The target is Control of competence regulator ComK, YlbF/YmcA, from Brotaphodocola catenula.

Target sequence: MKREHSGEIGRRMYPVMQRFRERARAEFVLLQPKLREEMEEAAKASDHYAQLRLELDQRHCIDEMIEKITSAYECELNWTYMAGILDCLRFLEETDGGDFI

Starting nanobody, numbered sequentially along the chain: QVQLVESGGGLVQAGGSLRLSCAASGRTHSIRITGWFRQAPGKEREIVGAISPLGRNTYYADSVRGRVTISRDYAQNTVYLQMNSLKPEDTAVYYCAASKFVFSLSGFSEDNADYWGQGTQVTVSS

A model of the two together, with the target as the first chain:
């Protein structure tokens, strides 16, 4: 499958796979101990940020930045999930449905 | 500390609408994600949906998608759950919850919620 054709298939599958992405995240990804550790460190930083005495417009600006950055990362994560599915499908086609090992 | 107080629960007929409110007080700037959970009798608590800190993004569970809307009044530190086309299976105690750790709405869960309200009963009659 050409790279351009695979990219178009991925874009068409993206919205229909949302439920599967959400399930995979809840049942596997969020259970990883290393991710839990990283989230705990981020929470400590968030607490320090919350204790700063900022003017309302400064806090709004920073919260806007955080929200946009996390939205961009979530978008990348969702596309990475799709790319992994496409890689798996290509791998299976090349190995006749997992006949190797 | 953060305190969350739910209000707006009650009895409503099937097909009706109800709006729940979650007022936050205390160190509210520590809240990153706010959301709603519900627990029907004899069942496990389940997520209904969540909203980002500035209200720009929302998440809804499949069981309620298309029937509920979560919104936020940032100045009042209040999050709302608007429920439409209510069904008897929506009968539950509804809880407001918030997290200071999660930056992703799809990652918000009961296990990473730091603050919980006491709950408000919603009863949908046939």
């Amino acid at each position: 499958m050409k790279r351009e054709h695979s990219g178009e298939i991925g874009r068409r599958m993206y919205p229909v796979m949302q439920r599967f992405r959400e399930r995979a995240r809840a049942e596997f990804v969020l259970l990883q101990p290393k991710l839990r550790e990283e989230m705990e460190e981020a929470a400590k930083a968030s607490d320090h940020y919350a204790q700063l005495r900022l003017e309302l417009d400064q806090r709004h600006c920073i919260d806007e930045m955080i929200e946009k950055i996390t939205s961009a990362y979530e978008c990348e994560l969702n596309w990475t999930y799709m790319a992994g599915i496409l890689d798996c499908l290509r791998f299976l086609e090349e190995t006749d449905g997992g006949d190797f090992i | 500390q953060v305190q969350l107080v739910e209000s707006g629960g009650g009895l409503v007929q099937a097909g009706g609408s109800l709006r729940l409110s979650c007022a936050a007080s205390g160190r509210t700037h520590s809240i990153r994600i706010t959301g709603w959970f519900r627990q029907a009798p004899g069942k496990e608590r389940e997520i209904v949906g969540a909203i980002s800190p500035l209200g720009r993004n929302t998440y809804y569970a499949d069981s309620v998608r298309g029937r509920v809307t979560i919104s936020r009044d940032y100045a009042q530190n209040t999050v709302y759950l608007q429920m439409n086309s209510l069904k008897p299976e929506d009968t539950a105690v509804y809880y407001c919850a918030a997290s200071k750790f999660v930056f992703s709405l799809s990652g918000f869960s009961e296990d990473n919620a730091d603050y919980w309200g006491q709950g408000t009963q919603v009863t949908v009659s046939s």

Every structure and outcome here is a computed prediction, not a laboratory measurement.

## Round 1

Problem: Are F103→T, S104→K and G107→V in the binder's CDR3 worth making?

Solution: Probably not; binding is predicted to fall. Neither the variant nor the starting design settles convincingly on the target, so contacts cannot explain why.

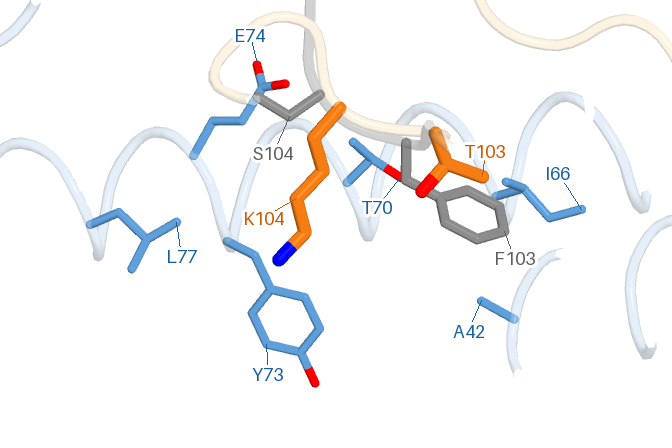
S104→K and F103→T near target I66, T70 and E74, with old side chains gray, new ones orange and target residues blue. Dashes in these pictures mark polar contacts in a single prediction; some don't hold up in repeat predictions, and the text doesn't count them.

## Round 2

Problem: Does the binder gain or lose predicted affinity with R32→H in CDR1 and S52→Y in CDR2?

Solution: It loses predicted affinity. Again there is no reliable placement to interpret.

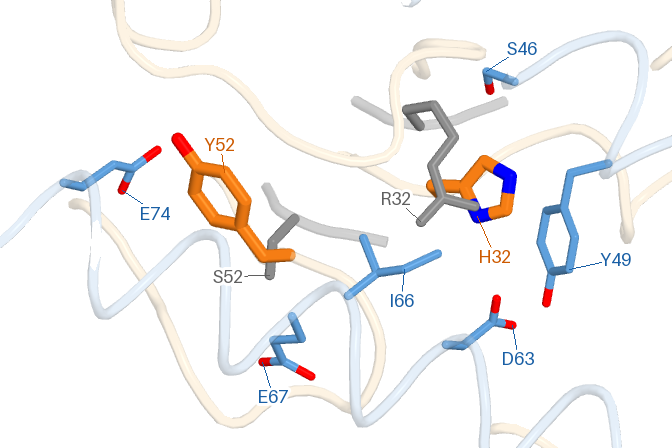
R32→H and S52→Y with target Y49, D63 and E67.

## Round 3

Problem: Does a variant with R27→K in CDR1, plus S52→N and L54→P in CDR2, outperform the starting design?

Solution: No, it is predicted to underperform. Its position remains uncertain, and the starting design stays the current lead.

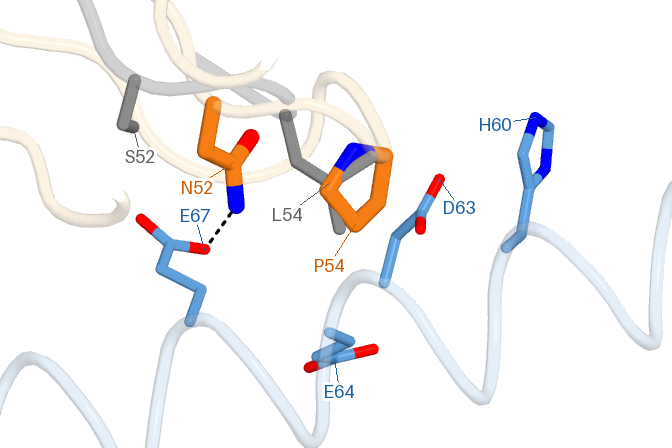
L54→P and S52→N with target D63, E64 and E67.

## Round 4

Problem: How does the binder fare with H29→E in CDR1 and P53→R in CDR2?

Solution: It fares far better in the prediction and becomes the current lead. A defined interface appears: binder E29 rests against target A50 and R59, while binder R53 forms a salt bridge with target D63 and a backbone hydrogen bond to E67. Arginine plausibly suits this acidic helix, and removing proline may free the loop, but neither replacement is tested alone.

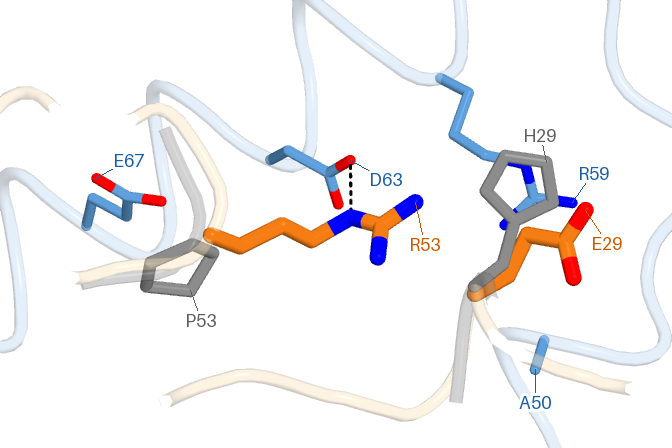
H29→E and P53→R with target A50, R59, D63 and E67.

## Round 5

Problem: Is it worth adding S52→Y, N57→H and S104→L?

Solution: Probably not; weaker binding is expected. Binder Y52 trades serine's hydrogen bond to target E67 for one to T70. Binder H57 meets target S71, and binder L104 reaches target T70 as well as E74. Meanwhile, contacts with target A42, A43 and A50 disappear, suggesting that the larger side chains shift the binder.

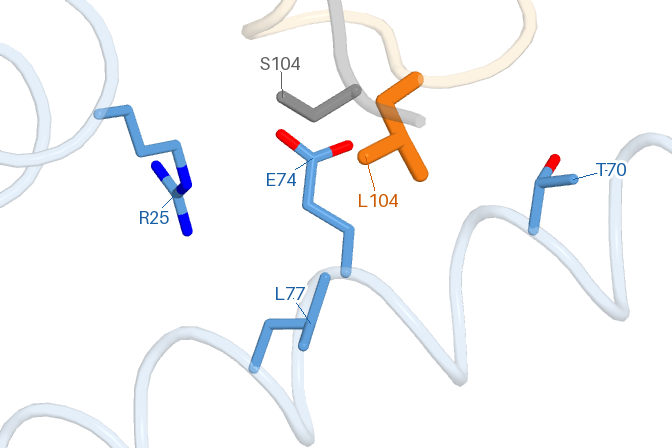
S104→L with target T70 and E74.

## Round 6

Problem: Do E29→M, Y59→K and K100→W raise or lower predicted affinity?

Solution: They lower predicted affinity sharply, leaving no dependable pose. In the current lead, binder E29 touches target R59, binder Y59 touches target E22, and binder K100 pairs with target D47. Methionine and tryptophan remove charges that probably suit those neighbours.

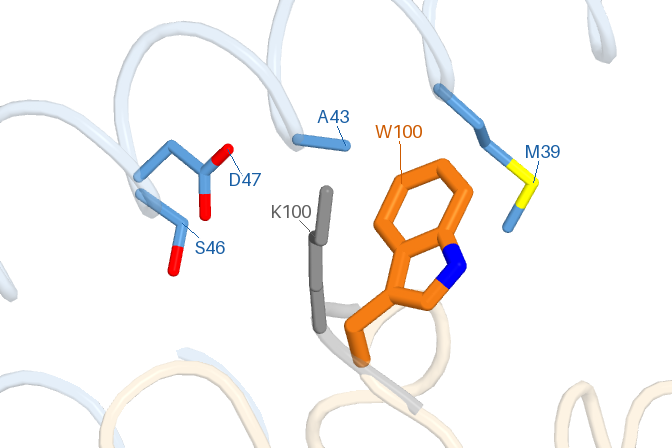
K100→W with target A43, S46 and D47.

## Round 7

Problem: Does the R56→D, L105→D variant beat the current lead?

Solution: No, it is predicted to fall far short, and its placement becomes uncertain. Binder R56 had a salt bridge with target E64, and binder L105 grazed target E74. Both aspartates would face acids, so repulsion is a likely cause.

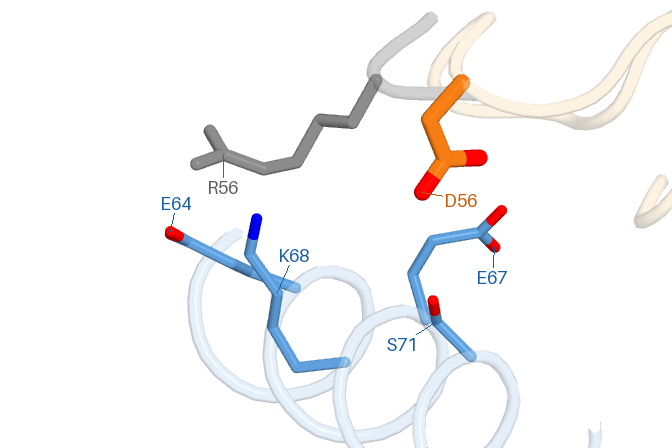
R56→D with target E64, E67 and K68.

## Round 8

Problem: How do L54→A, R56→Y and G107→Y fare together?

Solution: They fare better in the prediction, and all three join the current lead. Binder A54 gives up leucine's packing on target H60 and E67 but keeps its backbone bond to E67. Binder Y56 loses arginine's salt bridge to target E64, escapes the like charge of K68, and lies against E67, K68 and S71. Binder Y107 packs against target R25 and L30, which glycine only brushed.

Binder R32 also gains a salt bridge to target E67, although binder K100 loses some contacts. Broader aromatic packing may help, but the credit belongs to the set.

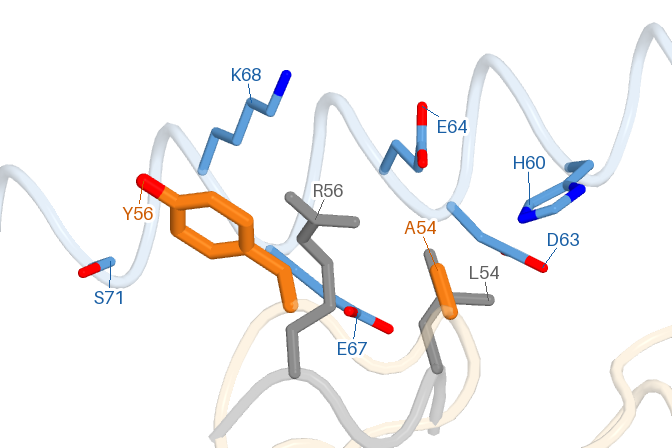
L54→A and R56→Y with target D63, E64, E67, K68 and S71.

## Round 9

Problem: Are S52→K and Y56→D worth making?

Solution: Probably not; binding is predicted to weaken. Binder K52 gains a salt bridge to target E67, but binder D56 holds no lasting contact, and binder R53 and A54 lose their backbone bonds to E67. One new charge pair apparently cannot repay those losses.

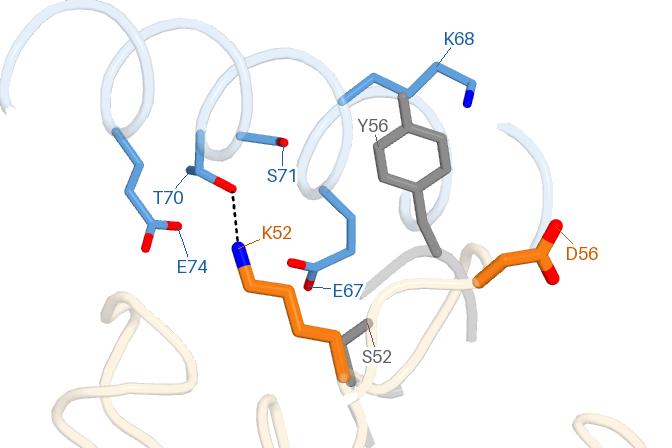
S52→K and Y56→D with target E67, K68 and S71.

## Round 10

Problem: Is predicted affinity gained or lost with R53→I, Y56→E and Y107→W?

Solution: Much predicted affinity is lost. Binder I53 touches target D63 without a salt bridge, binder E56 sits near the like charge of target E64, and binder W107 leaves target R25 for L35 and M39 while keeping L30. Binder R32 also loses both its salt bridges. Poorer charge matching is a reasonable inference.

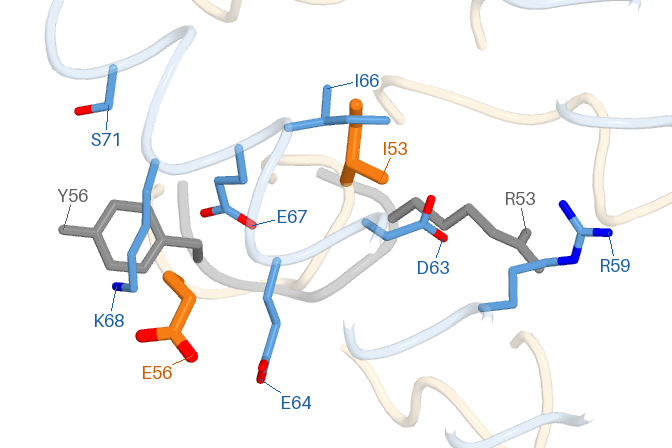
Y56→E and R53→I with target D63, E64 and E67.

## Round 11

Problem: Does the R53→E, F101→Y, S104→K variant outperform the current lead?

Solution: No, it is predicted to underperform badly, with no trustworthy pose. Binder F101 had packed on target A42 and A43, and binder S104 had bonded to target E74. The likeliest trouble is binder E53, which puts an acid where arginine paired with target D63.

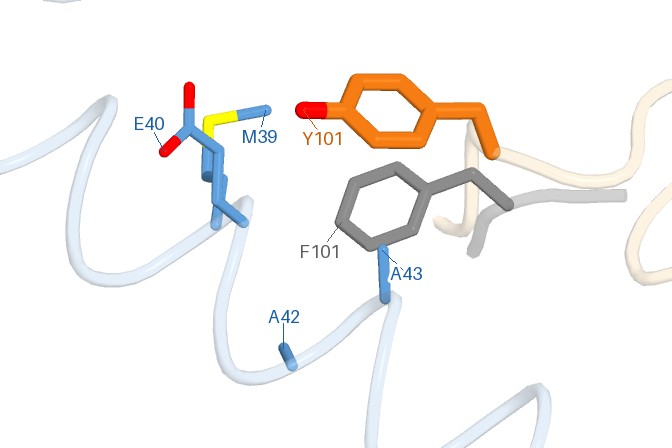
F101→Y, laid onto the earlier design's pose, with target A42 and A43.

## Round 12

Problem: How does the binder fare with S52→E, A54→L and Y56→R?

Solution: Far worse in the prediction, with no clear placement. Binder L54 and R56 were both accommodated in round 4, so suspicion falls on E52, which replaces a hydrogen bond to target E67 with a like charge.

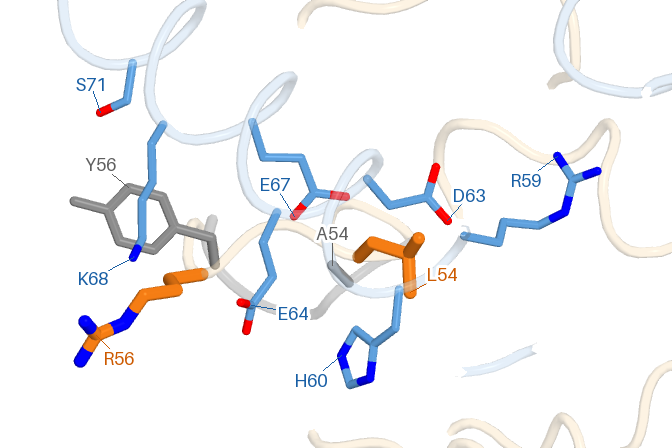
A54→L and Y56→R, laid onto the earlier design's pose, with target D63, E64 and E67.

## Round 13

Problem: Are F101→N and S104→G worthwhile?

Solution: Not for binding; little change is expected, and the current lead stays. Binder N101 keeps target A43, loses A42 and hydrogen-bonds to S46. Binder G104 drops the bond to target E74, while binder F103 picks up target I66. These exchanges may roughly cancel.

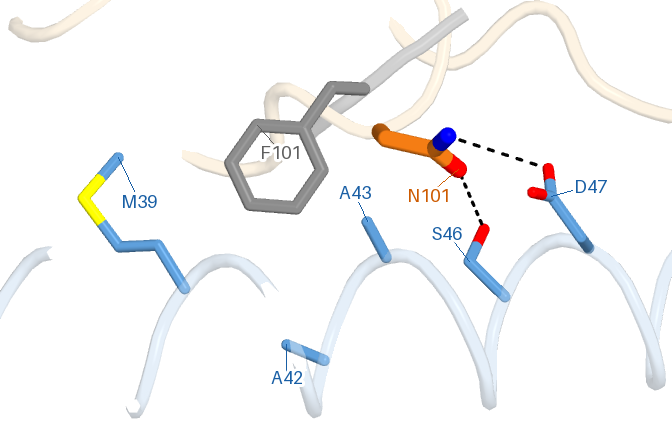
F101→N with target A42, A43 and S46.

## Round 14

Problem: Do R53→Y and N57→L increase or decrease predicted affinity?

Solution: They decrease predicted affinity greatly. Binder Y53 still touches target D63 and keeps its backbone bond to E67, but the salt bridge is gone. Binder L57 leans on target S71 instead of bonding to E67's backbone. Packing seems a poor substitute for these polar links.

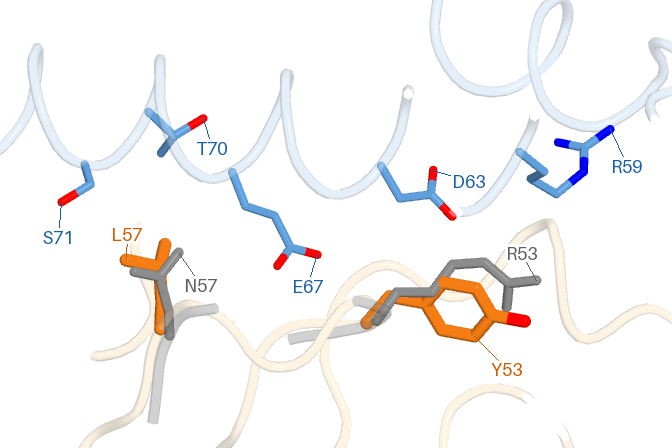
R53→Y and N57→L with target D63, E67 and S71.

## Round 15

Problem: Does the R32→F, N57→R, Y107→F variant surpass the current lead?

Solution: No, it is predicted to trail by far. Binder F32 touches target Y49 but forfeits salt bridges to D63 and E67. Binder R57 swaps a bond to target E67's backbone for a salt bridge with E74, and binder F107 preserves tyrosine's packing. Losing R32's charge probably matters most, though it is not isolated.

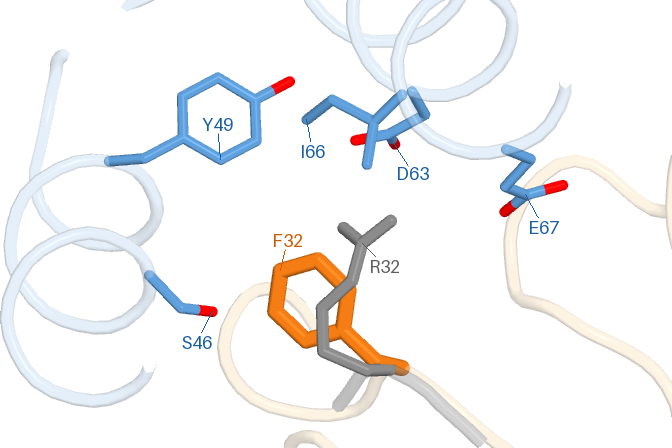
R32→F with target Y49, D63 and E67.

## Round 16

Problem: How do E29→I, R32→L and A54→K fare?

Solution: Far worse in the prediction, and the pose becomes unreliable. Hydrophobic side chains replace binder E29 beside target R59 and binder R32 beside target D63 and E67. Lysine at binder position 54, though near acids, evidently does not compensate.

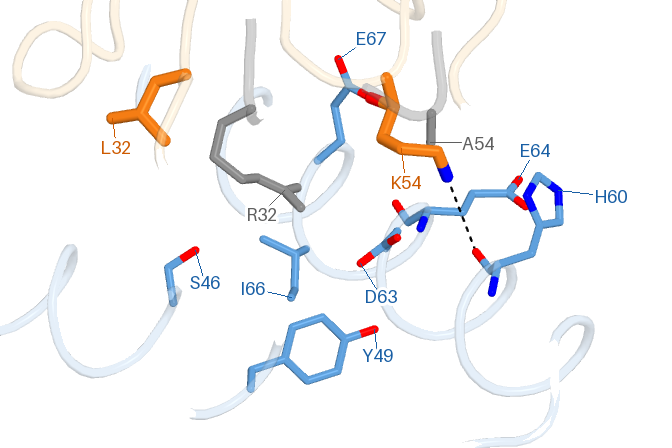
A54→K and R32→L with target D63, E64 and E67.

## Round 17

Problem: Is it worth making E29→N and S52→T?

Solution: Not for binding, which is predicted to stay about level, so neither is kept. Binder N29 retains target A50 and R59 and adds a bond to A50's backbone. Binder T52 bonds to target E67 as serine did. A negative charge at binder position 29 therefore looks dispensable.

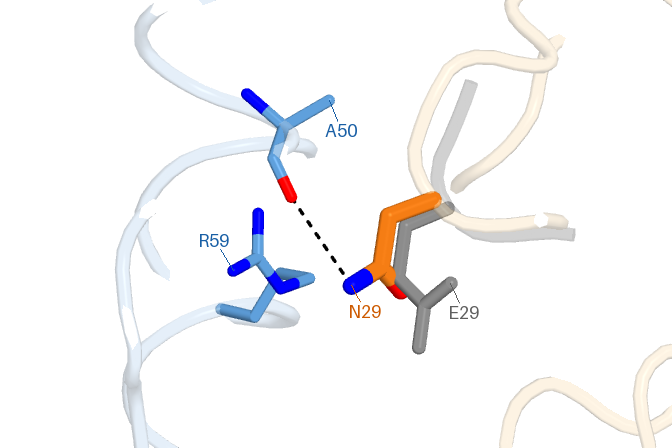
E29→N with target A50 and R59.

## Round 18

Problem: Does predicted affinity rise or fall with S52→T, A54→L and G55→N?

Solution: Predicted affinity falls steeply, and no firm pose remains. Binder T52 and L54 were each accommodated before, which casts suspicion on N55. Glycine may permit the backbone shape that bonds this position to target E67.

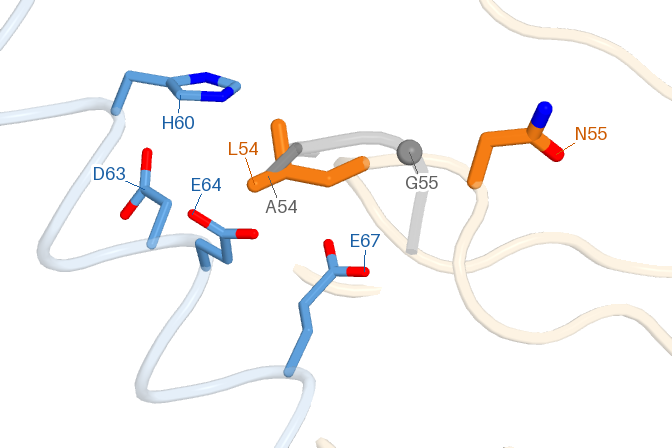
A54→L and G55→N with target D63, E64 and E67.

## Round 19

Problem: Does the S52→K, R53→N, A54→H variant outperform the current lead?

Solution: No, it is predicted to do far worse and cannot be placed reliably. All three binder positions had hydrogen-bonded to target E67, and asparagine cannot reproduce R53's salt bridge to target D63, a plausible contributor.

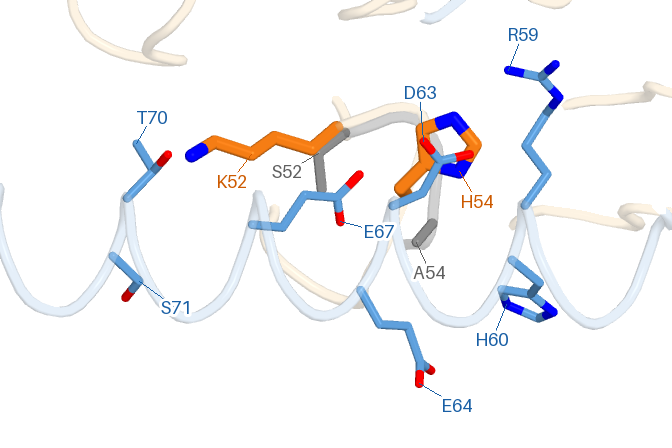
A54→H and S52→K, laid onto the earlier design's pose, with target D63, E64 and E67.

## What the predictions favor

The best design comes from round 8 and carries H29→E, P53→R, L54→A, R56→Y and G107→Y. It is predicted to bind far better than the start, with moderate confidence in its interface.

Final sequence: QVQLVESGGGLVQAGGSLRLSCAASGRTESIRITGWFRQAPGKEREIVGAISRAGYNTYYADSVRGRVTISRDYAQNTVYLQMNSLKPEDTAVYYCAASKFVFSLSYFSEDNADYWGQGTQVTVSS

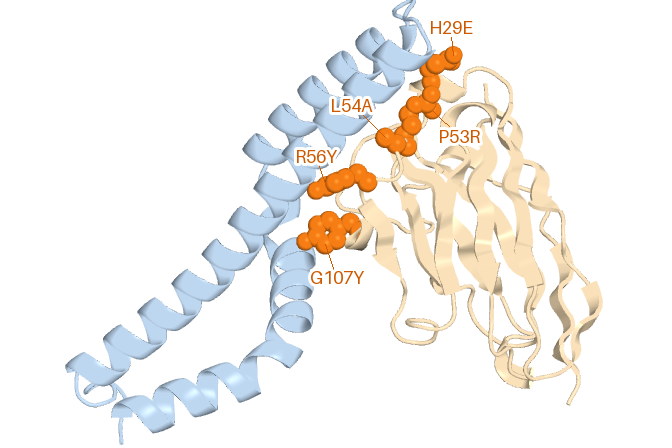
The final complex, with the target pale blue, the binder pale orange and side chains that differ from the start as orange spheres.

The predictions favor a binder centred on target D63 and E67. Binder R32 and R53 supply positive charge, while CDR2 hydrogen-bonds to E67 through a small hydroxyl side chain at 52, the backbone of 53 to 56, and N57. Alanine at binder position 54, glycine at 55 and tyrosine at 56 suit this loop.

Around that centre, binder framework residue Y74 meets target L56, H60 and D63, binder F103 meets target M39, and binder Y107 covers target R25 and L30. Binder position 29 accepts polar glutamate or asparagine, and 101 and 104 allow some variation.

Although these replacements always came in groups, the predictions argue against removing either arginine, putting acids at binder positions 52, 53 or 56, enlarging 52 or 55 substantially, or making 29 hydrophobic.